# Designing a minibinder for a Lacrimispora heme-degrading domain protein

The target is a heme-degrading domain-containing protein from Lacrimispora sp., possibly just one domain of it.

Target sequence: MEEILEKIEDLKKQQEQLVFQDFQEETAWVIGSRIREQAVEKNYPVTISITLGRRRLFYCSMPGTAPINDDWIRRKENTVYKFHKSSYEMSLYMQLKQDEIGRRYGLDCAEYAAAGGAVPLILKNSGVVGAVTVSGLAENEDHDLVVGVIKDYLSARAVLKPDK

The binder has 84 residues and starts as: SLEGLSPEERERAERLELLKRLVRERDELFKEVLALIKATPPGTEKGRRFRALAESILNFVVPVDRGDAFIAETERRLAEIRAL

Computed backbone of the complex, before any changes:
């Protein structure tokens, strides 16, 4: 119980650090391609999706995935758009409450999933504008793969800022 | 082992290993350039060129078939910048 609460708090702080200054089609291509590169390197059977305002900017399925992964992608993305929280934070919150997302919020269980792997795409001064989603691993691993690539990208951009 | 693989399966396995090598080489170059940026005084031409090179590496997702050429060109650019 206390461990779940601590993880939820950690995820809230993590989300506050994952803020883009700008986001274009090329940004989605770079981030999606870097997730794919890690998946190839580690033989991860994942499906990868990036949407901005529900417009699909990147979609890729690796060997070993199946059509059910497409359903997981959609359901996890819908959770991000509905709650503006990662689907992993929502998963932990449902565990804390011993409840289900559909029952608790009056949502269609076929269209929403409280399971890690979808991360809010947050734009400075606009808030949550999209989602970066992976399906195919354990929920914490799906989540960490997405976050790791985003963190690395944002850290690199910070180093590359003009001297002024 | 490649034993028992069809020609198509063998070619796929070889392309995957090529991709893994290119990713490692790019990432090693990126780490090197980032360290040089941190060691270079701000506002210098050398620093600007290192940042431009790092940007090109960060954005490299062009087809794997051109990966060796990209690595070689990046190494040439890095050597030129170091000589400044």
């Amino acid at each position: 119980m206390e461990e779940i609460l601590e993880k939820i708090e950690d995820l809230k702080k993590q989300q506050e650090q994952l803020v883009f200054q700008d986001f274009q089609e090329e940004t989605a291509w770079v981030i999606g391609s870097r997730i794919r590169e890690q998946a190839v390197e580690k033989n991860y059977p994942v499906t990868i999706s990036i949407t901005l305002g529900r417009r699909r900017l990147f979609y890729c399925s690796m060997p070993g995935t199946a059509p059910i992964n497409d359903d997981w992608i959609r359901r996890k993305e819908n959770t991000v758009y509905k709650f503006h929280k990662s689907s992993y934070e929502m998963s932990l919150y449902m565990q804390l409450k011993q409840d289900e997302i559909g029952r608790r919020y009056g949502l269609d269980c076929a269209e929403y999933a409280a399971a890690g792997g979808a991360v809010p795409l947050i734009l400075k001064n606009s808030g949550v504008v999209g989602a970066v989603t992976v399906s195919g691993l354990a929920e914490n691993e799906d989540h960490d793969l997405v976050v790791g690539v985003i963190k690395d990208y944002l850290s690199a951009r910070a180093v590359l800022k003009p001297d002024k | 082992s490649l034993e028992g693989l069809s020609p198509e399966e063998r070619e796929r396995a070889e392309r995957l290993e090529l991709l893994k090598r290119l990713v490692r080489e790019r990432d090693e170059l990126f780490k090197e350039v980032l360290a040089l940026i941190k060691a270079t005084p701000p506002g210098t031409e050398k620093g600007r060129r290192f940042r431009a090179l790092a940007e090109s590496i960060l954005n490299f997702v062009v087809p794997v078939d051109r990966g060796d050429a990209f690595i070689a060109e990046t190494e040439r650019r890095l050597a030129e910048i170091r000589a400044l």

The site spans two helical stretches of the target. One carries Arg34, Glu37 and Val40, and the other runs from Tyr153 to Leu160 before giving way to a loop. All structures and outcomes here come from computation, so real binding may differ.

1. Can a candidate with I37L, G43A, R51Q and L58I out-bind the starting design? No, the prediction is a tie. The binder's positions 43 and 51 lose their bonds to the target's Asp163, but Gln51 and Ile58 both pack against its Leu160, which may compensate. The starting design stays.

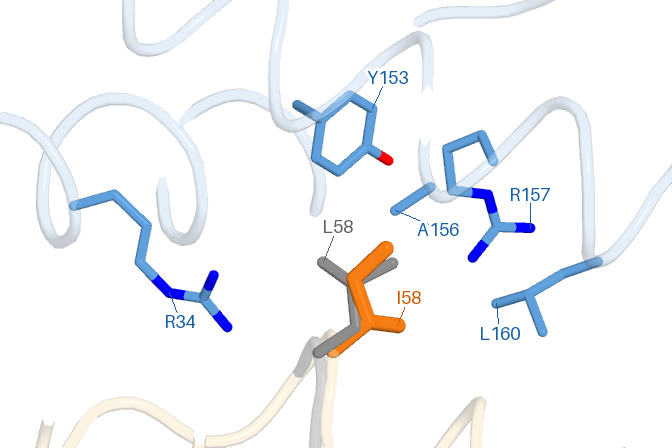
L58I beside the target's Arg34, Tyr153, Ala156, Arg157 and Leu160, with the old side chain gray, the new one orange and target residues blue. In every panel, a dashed line is a polar contact in that particular model; the text goes by what most predictions agree on, which may be fewer bonds.

2. Would K20Y and R26I strengthen the binder's grip? No, the predicted grip is far weaker, with no reliable placement on the target. In the starting design, Lys20 rests against the target's Glu41 and Arg26 forms a salt bridge with its Glu37. Removing both positive charges plausibly hurts beside this acidic patch.

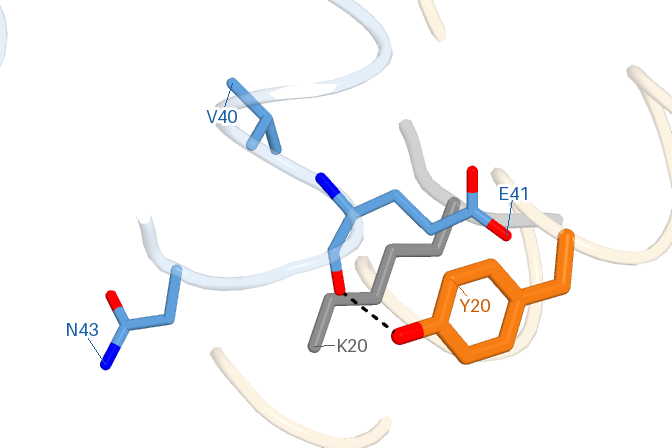
K20Y near the target's Val40, Glu41 and Asn43.

3. Is a candidate with K20F and R26V a stronger binder or a weaker one? A much weaker one in the model, again without a dependable pose. Neither hydrophobic side chain can pair with the target's glutamates, though the two losses cannot be separated.

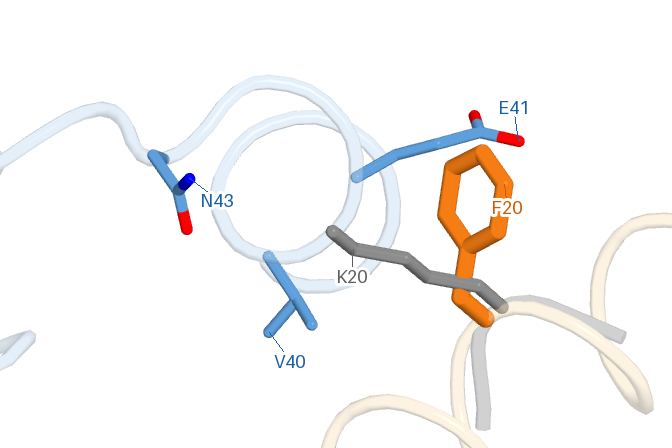
K20F, overlaid on the earlier design's pose, near the target's Val40, Glu41 and Asn43.

4. If the binder acquires R26L and A54V, which way would binding move? Sharply downward, the model predicts, and no convincing complex emerges. Lys20 is intact this time, but Leu26 cannot form the salt bridge, and valine adds bulk where Ala54 already meets the target's Leu160.

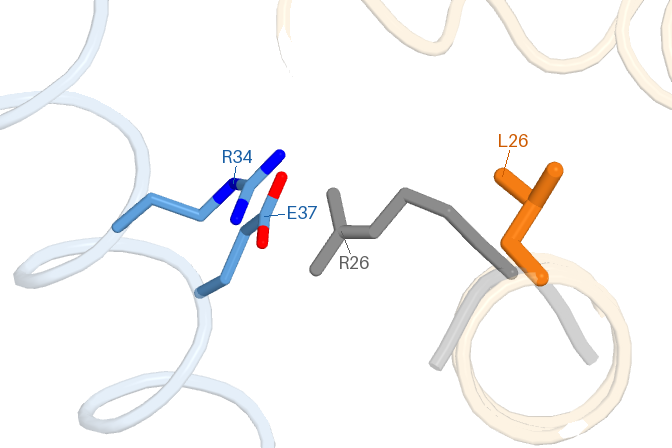
R26L, overlaid on the earlier design's pose, near the target's Arg34 and Glu37.

5. Do L16V and L34I weaken or strengthen the association? They are predicted to strengthen it. Val16 packs against the target's Val40, which Leu16 only grazed, while Ile34 keeps the contact with its Val159. A snugger hydrophobic fit may be the reason. This becomes the best design so far.

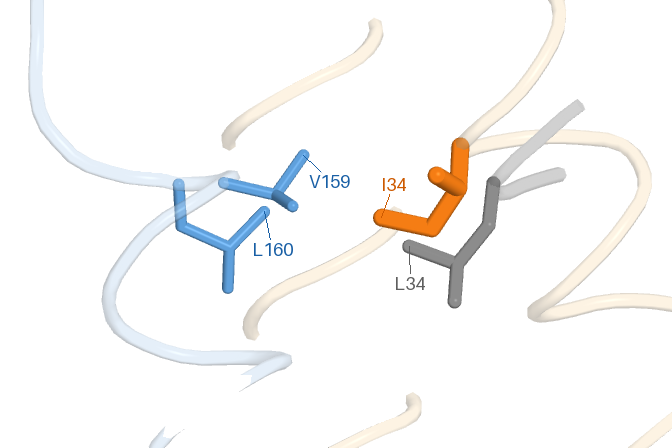
L34I beside the target's Val159 and Leu160.

6. Do I34W and E55F compromise recognition of the target? Yes, predicted recognition suffers. Trp34 still lies against the target's Val159, and Phe55 packs on its Arg157 and Leu160. However, the salt bridges from Glu55 to the target's Arg157 and from Arg51 to its Asp163 disappear, and the large rings apparently fail to compensate.

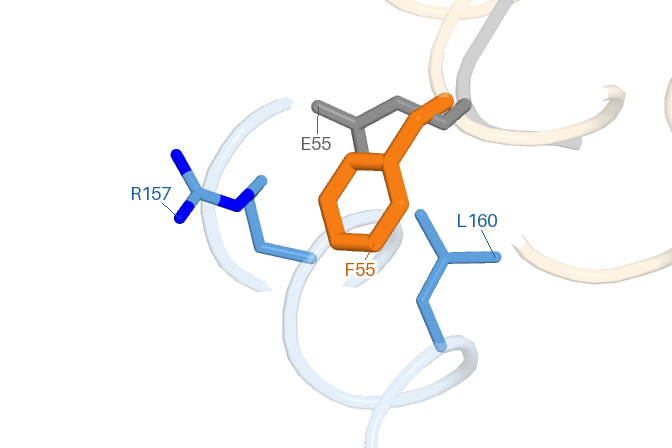
E55F beside the target's Arg157 and Leu160.

7. Can a candidate with I37M, A54V, I57E and L58W out-bind the best design so far? No, it falls far short in the prediction and finds no trustworthy pose. The binder's Leu58 normally nestles among the target's Tyr153, Ala156 and Arg157. Tryptophan there and valine at 54 may crowd this surface, though any of the mutations could contribute.

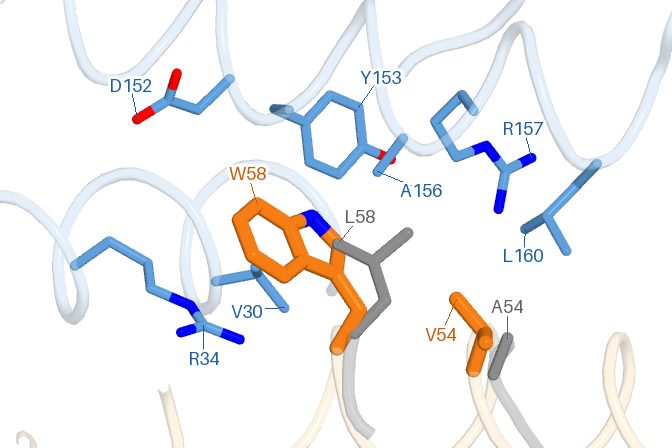
L58W and A54V near the target's Arg34, Tyr153, Ala156, Arg157 and Leu160.

8. Would R26Y and L58Q tighten the grip? No, the modelled grip is much weaker and the placement uncertain. Tyrosine removes the charge that paired with the target's Glu37, while glutamine puts a polar group where leucine provided hydrophobic packing.

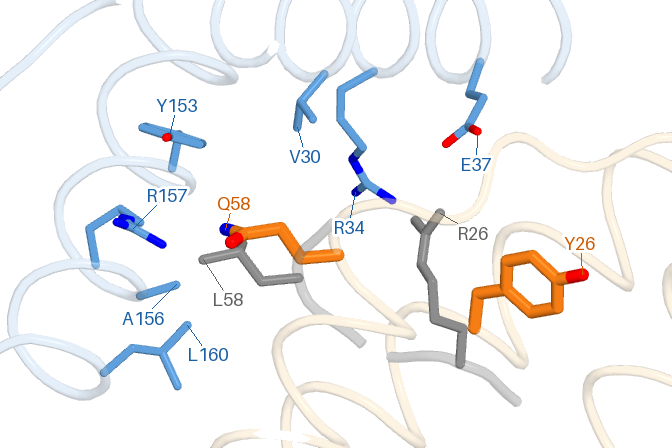
L58Q and R26Y near the target's Arg34, Glu37, Tyr153 and Arg157.

9. Do K20E, R51W, E55L and V61K make a stronger binder or a weaker one? A far weaker one, by prediction, with no settled pose. Glu20 could repel the target's Glu41, and Lys61 puts a charge where valine packed against its Ser33. Positions 51 and 55 also lose their salt-bridging groups, so the cause is ambiguous.

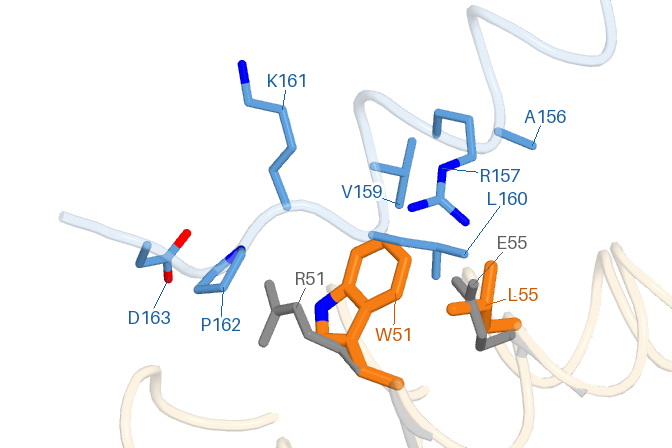
R51W and E55L, overlaid on the earlier design's pose, near the target's Arg157, Leu160 and Asp163.

10. Where would A54R and L58H take binding? Steeply downward in the model, which cannot place this candidate reliably. Arginine probably needs more room than Ala54 has beside the target's Leu160, and histidine is a polar substitute for the binder's Leu58.

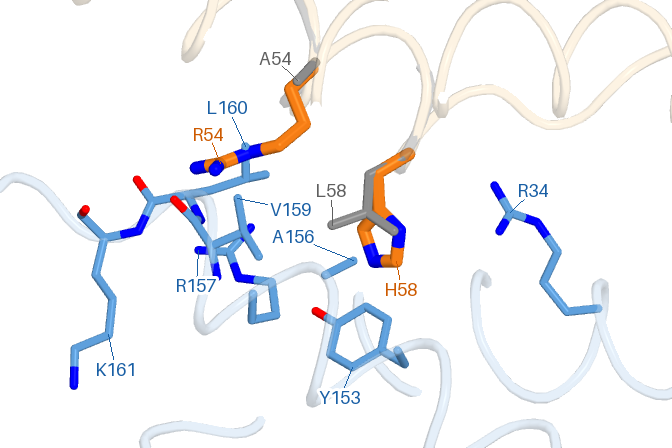
L58H and A54R, overlaid on the earlier design's pose, near the target's Tyr153, Ala156, Arg157 and Leu160.

11. Do L19F and A54G weaken or strengthen the association? They strengthen it greatly in the prediction. Phe19 covers the target's Glu37 as well as the Val40 that leucine reached. Gly54 only brushes the target's Leu160, which now meets the binder's Phe30. A broader ring and a smaller residue at 54 may together let the helices settle better. Both carry forward.

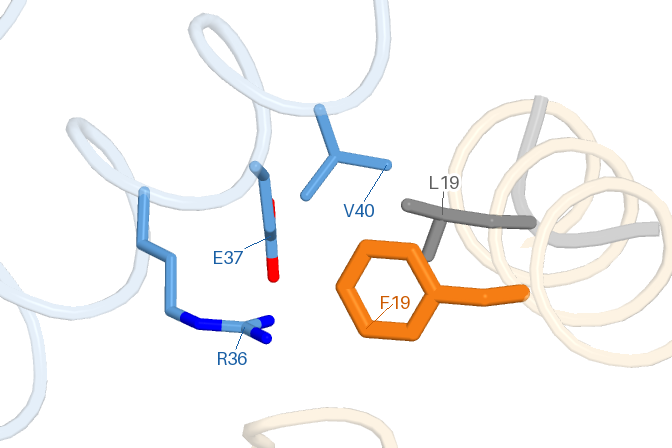
L19F beside the target's Arg36, Glu37 and Val40.

12. Do R26W and I57D compromise recognition? Yes, severely in the model, leaving no credible pose. The salt bridge to the target's Glu37 is again impossible. Ile57 bonds to the target's Arg34 through its backbone, so aspartate offers no assured gain despite its complementary charge.

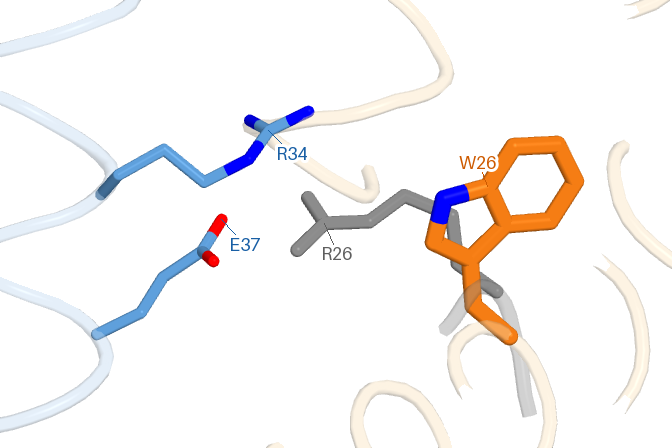
R26W, overlaid on the earlier design's pose, near the target's Arg34 and Glu37.

13. Can a candidate with F19R, F30S, G54A and N59Y out-bind the best design so far? No, it is predicted to fall short. Tyr59 gains hydrogen bonds to the target's Tyr153 and Arg157, but Arg19 trades its packing for a like charge near the target's Arg36. Ser30 loses touch with the target, and Glu55 loses its salt bridge. These losses seem to dominate.

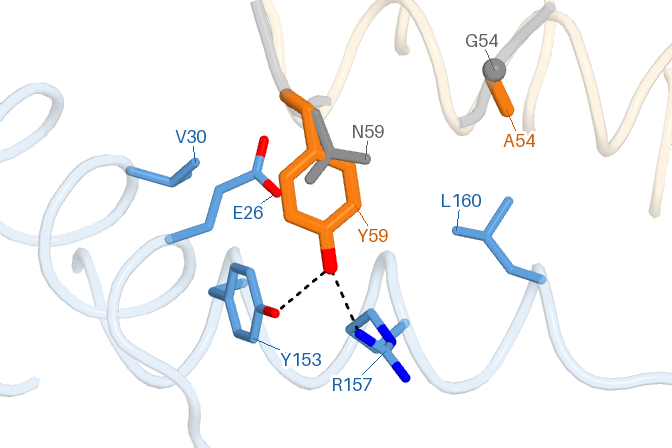
N59Y and G54A near the target's Glu26, Val30, Tyr153, Arg157 and Leu160.

14. Would I34L, I37Y, E55L and F60E strengthen the grip? Yes, the computed grip improves. Leu34 and Tyr37 both pack against the target's Val159 and Leu160, and the tyrosine hydrogen-bonds to its Asp163 and Lys161 backbone. Leu55 swaps a salt bridge for packing on the target's Leu160, while Glu60 keeps a backbone bond to its Arg34. Fuller hydrophobic coverage may explain the gain, and all four are kept.

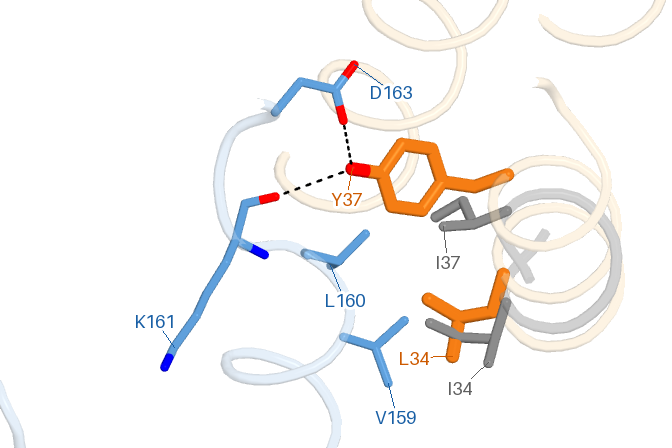
I37Y and I34L beside the target's Val159, Leu160, Lys161 and Asp163.

15. Do Y37V and R66Q make a stronger binder or a weaker one? A stronger one, the model predicts. Val37 gives up the tyrosine's hydrogen bonds and packs only on the target's Val159, while the binder's Leu58 regains contact with the target's Leu160. Position 66 has no lasting contact before or after. The contacts do not clearly explain the gain, but this becomes the best design so far.

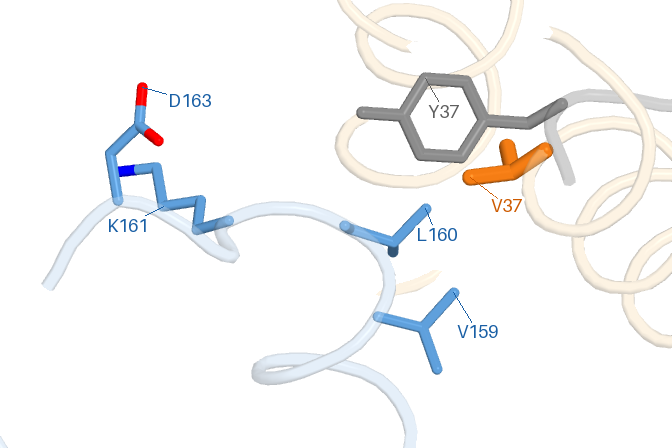
Y37V near the target's Val159, Leu160, Lys161 and Asp163.

16. With E28A and E73D, which way would binding move? Probably nowhere, as the prediction stays flat. Neither position holds a contact with the target before or after. The binder's Gly43 and Arg51 regain bonds to the target's Asp163 without evident benefit, and the mutations are not kept.

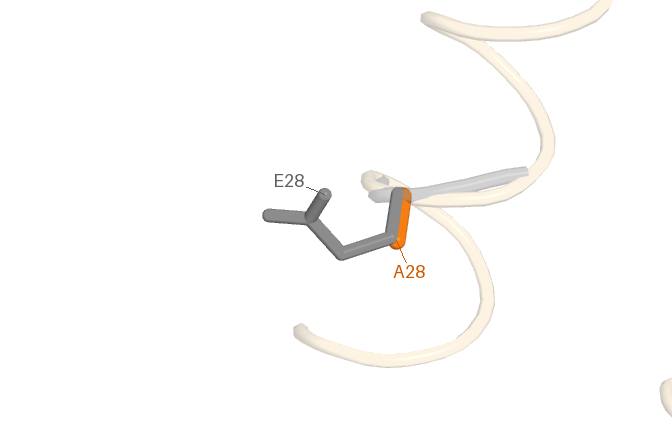
E28A, with no target residue close enough to draw.

17. Do V16I and L58R weaken or strengthen the association? They are expected to weaken it. Ile16 skims the target's Val40 much as valine did. Arg58 loses leucine's packing on the target's Arg157 and Leu160 and brings a like charge near that arginine, making it the likelier cause. The binder's Ile57 also loses its backbone bond to the target's Arg34.

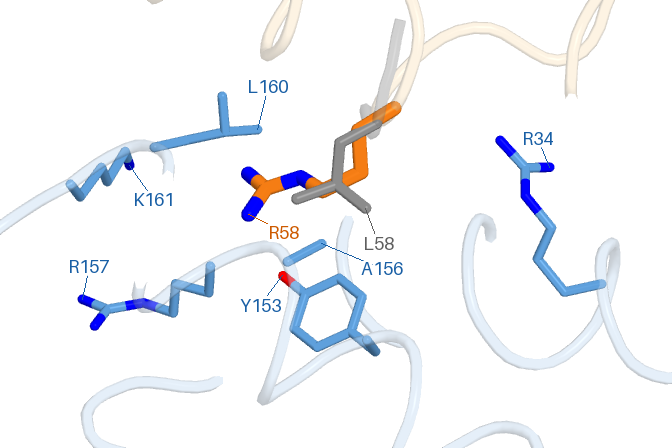
L58R near the target's Arg34, Tyr153, Arg157 and Leu160.

18. Do V16K and F30L compromise recognition? No, predicted recognition is about the same. Lys16 packs against the target's Val40 and hydrogen-bonds to its Asn43, while Leu30 loses phenylalanine's contacts with its Ala156 and Leu160. The changes may cancel, and neither is kept.

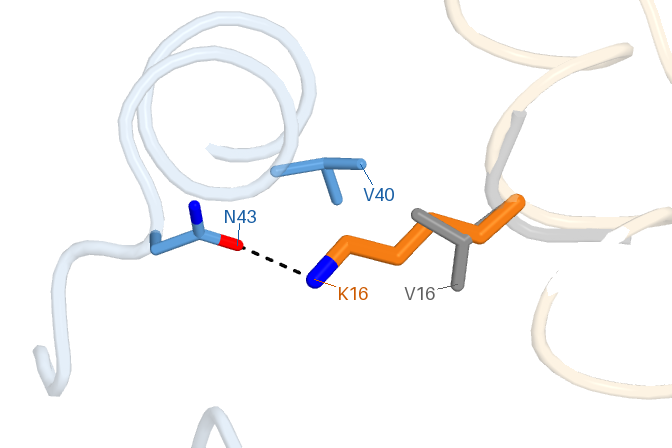
V16K beside the target's Val40 and Asn43.

The best design overall is candidate 15, predicted to bind far better than the start, with a confidently modelled interface. It carries L16V, L19F, I37V, A54G, E55L, F60E and R66Q.

Final sequence: SLEGLSPEERERAERVELFKRLVRERDELFKEVLALVKATPPGTEKGRRFRALGLSILNEVVPVDQGDAFIAETERRLAEIRAL

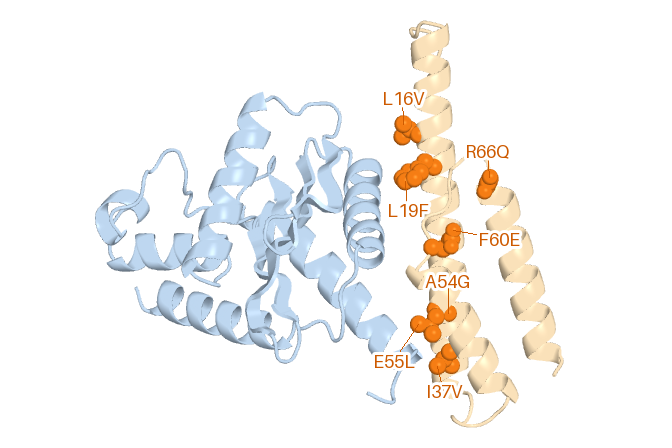
The final complex, with the target pale blue, the binder pale orange and side chains that differ from the start as orange spheres.

What does this target want? Along its Glu37, Val40 and Glu41, the predictions favor a binder with an aromatic Phe19 and positively charged Lys20 and Arg26. Every candidate replacing either charged residue loses its pose, although each carries other mutations too.

Around the target's Tyr153 to Leu160, the predictions favor hydrophobic packing from the binder's Phe30, Leu34, Val37, Leu55 and Leu58, with a tiny residue at 54. Isoleucine appears tolerable at 34 and 58. The binder's backbone at 57, 58 and 60 bonds to the target's Arg34, while Val61 rests on its Trp29, Val30 and Ser33.

The predictions argue against bulk at 54, polar or oversized side chains at 58, and arginine at 19 or 58, where it faces the target's own arginines. Extra bonds to the target's Asp163 appear dispensable.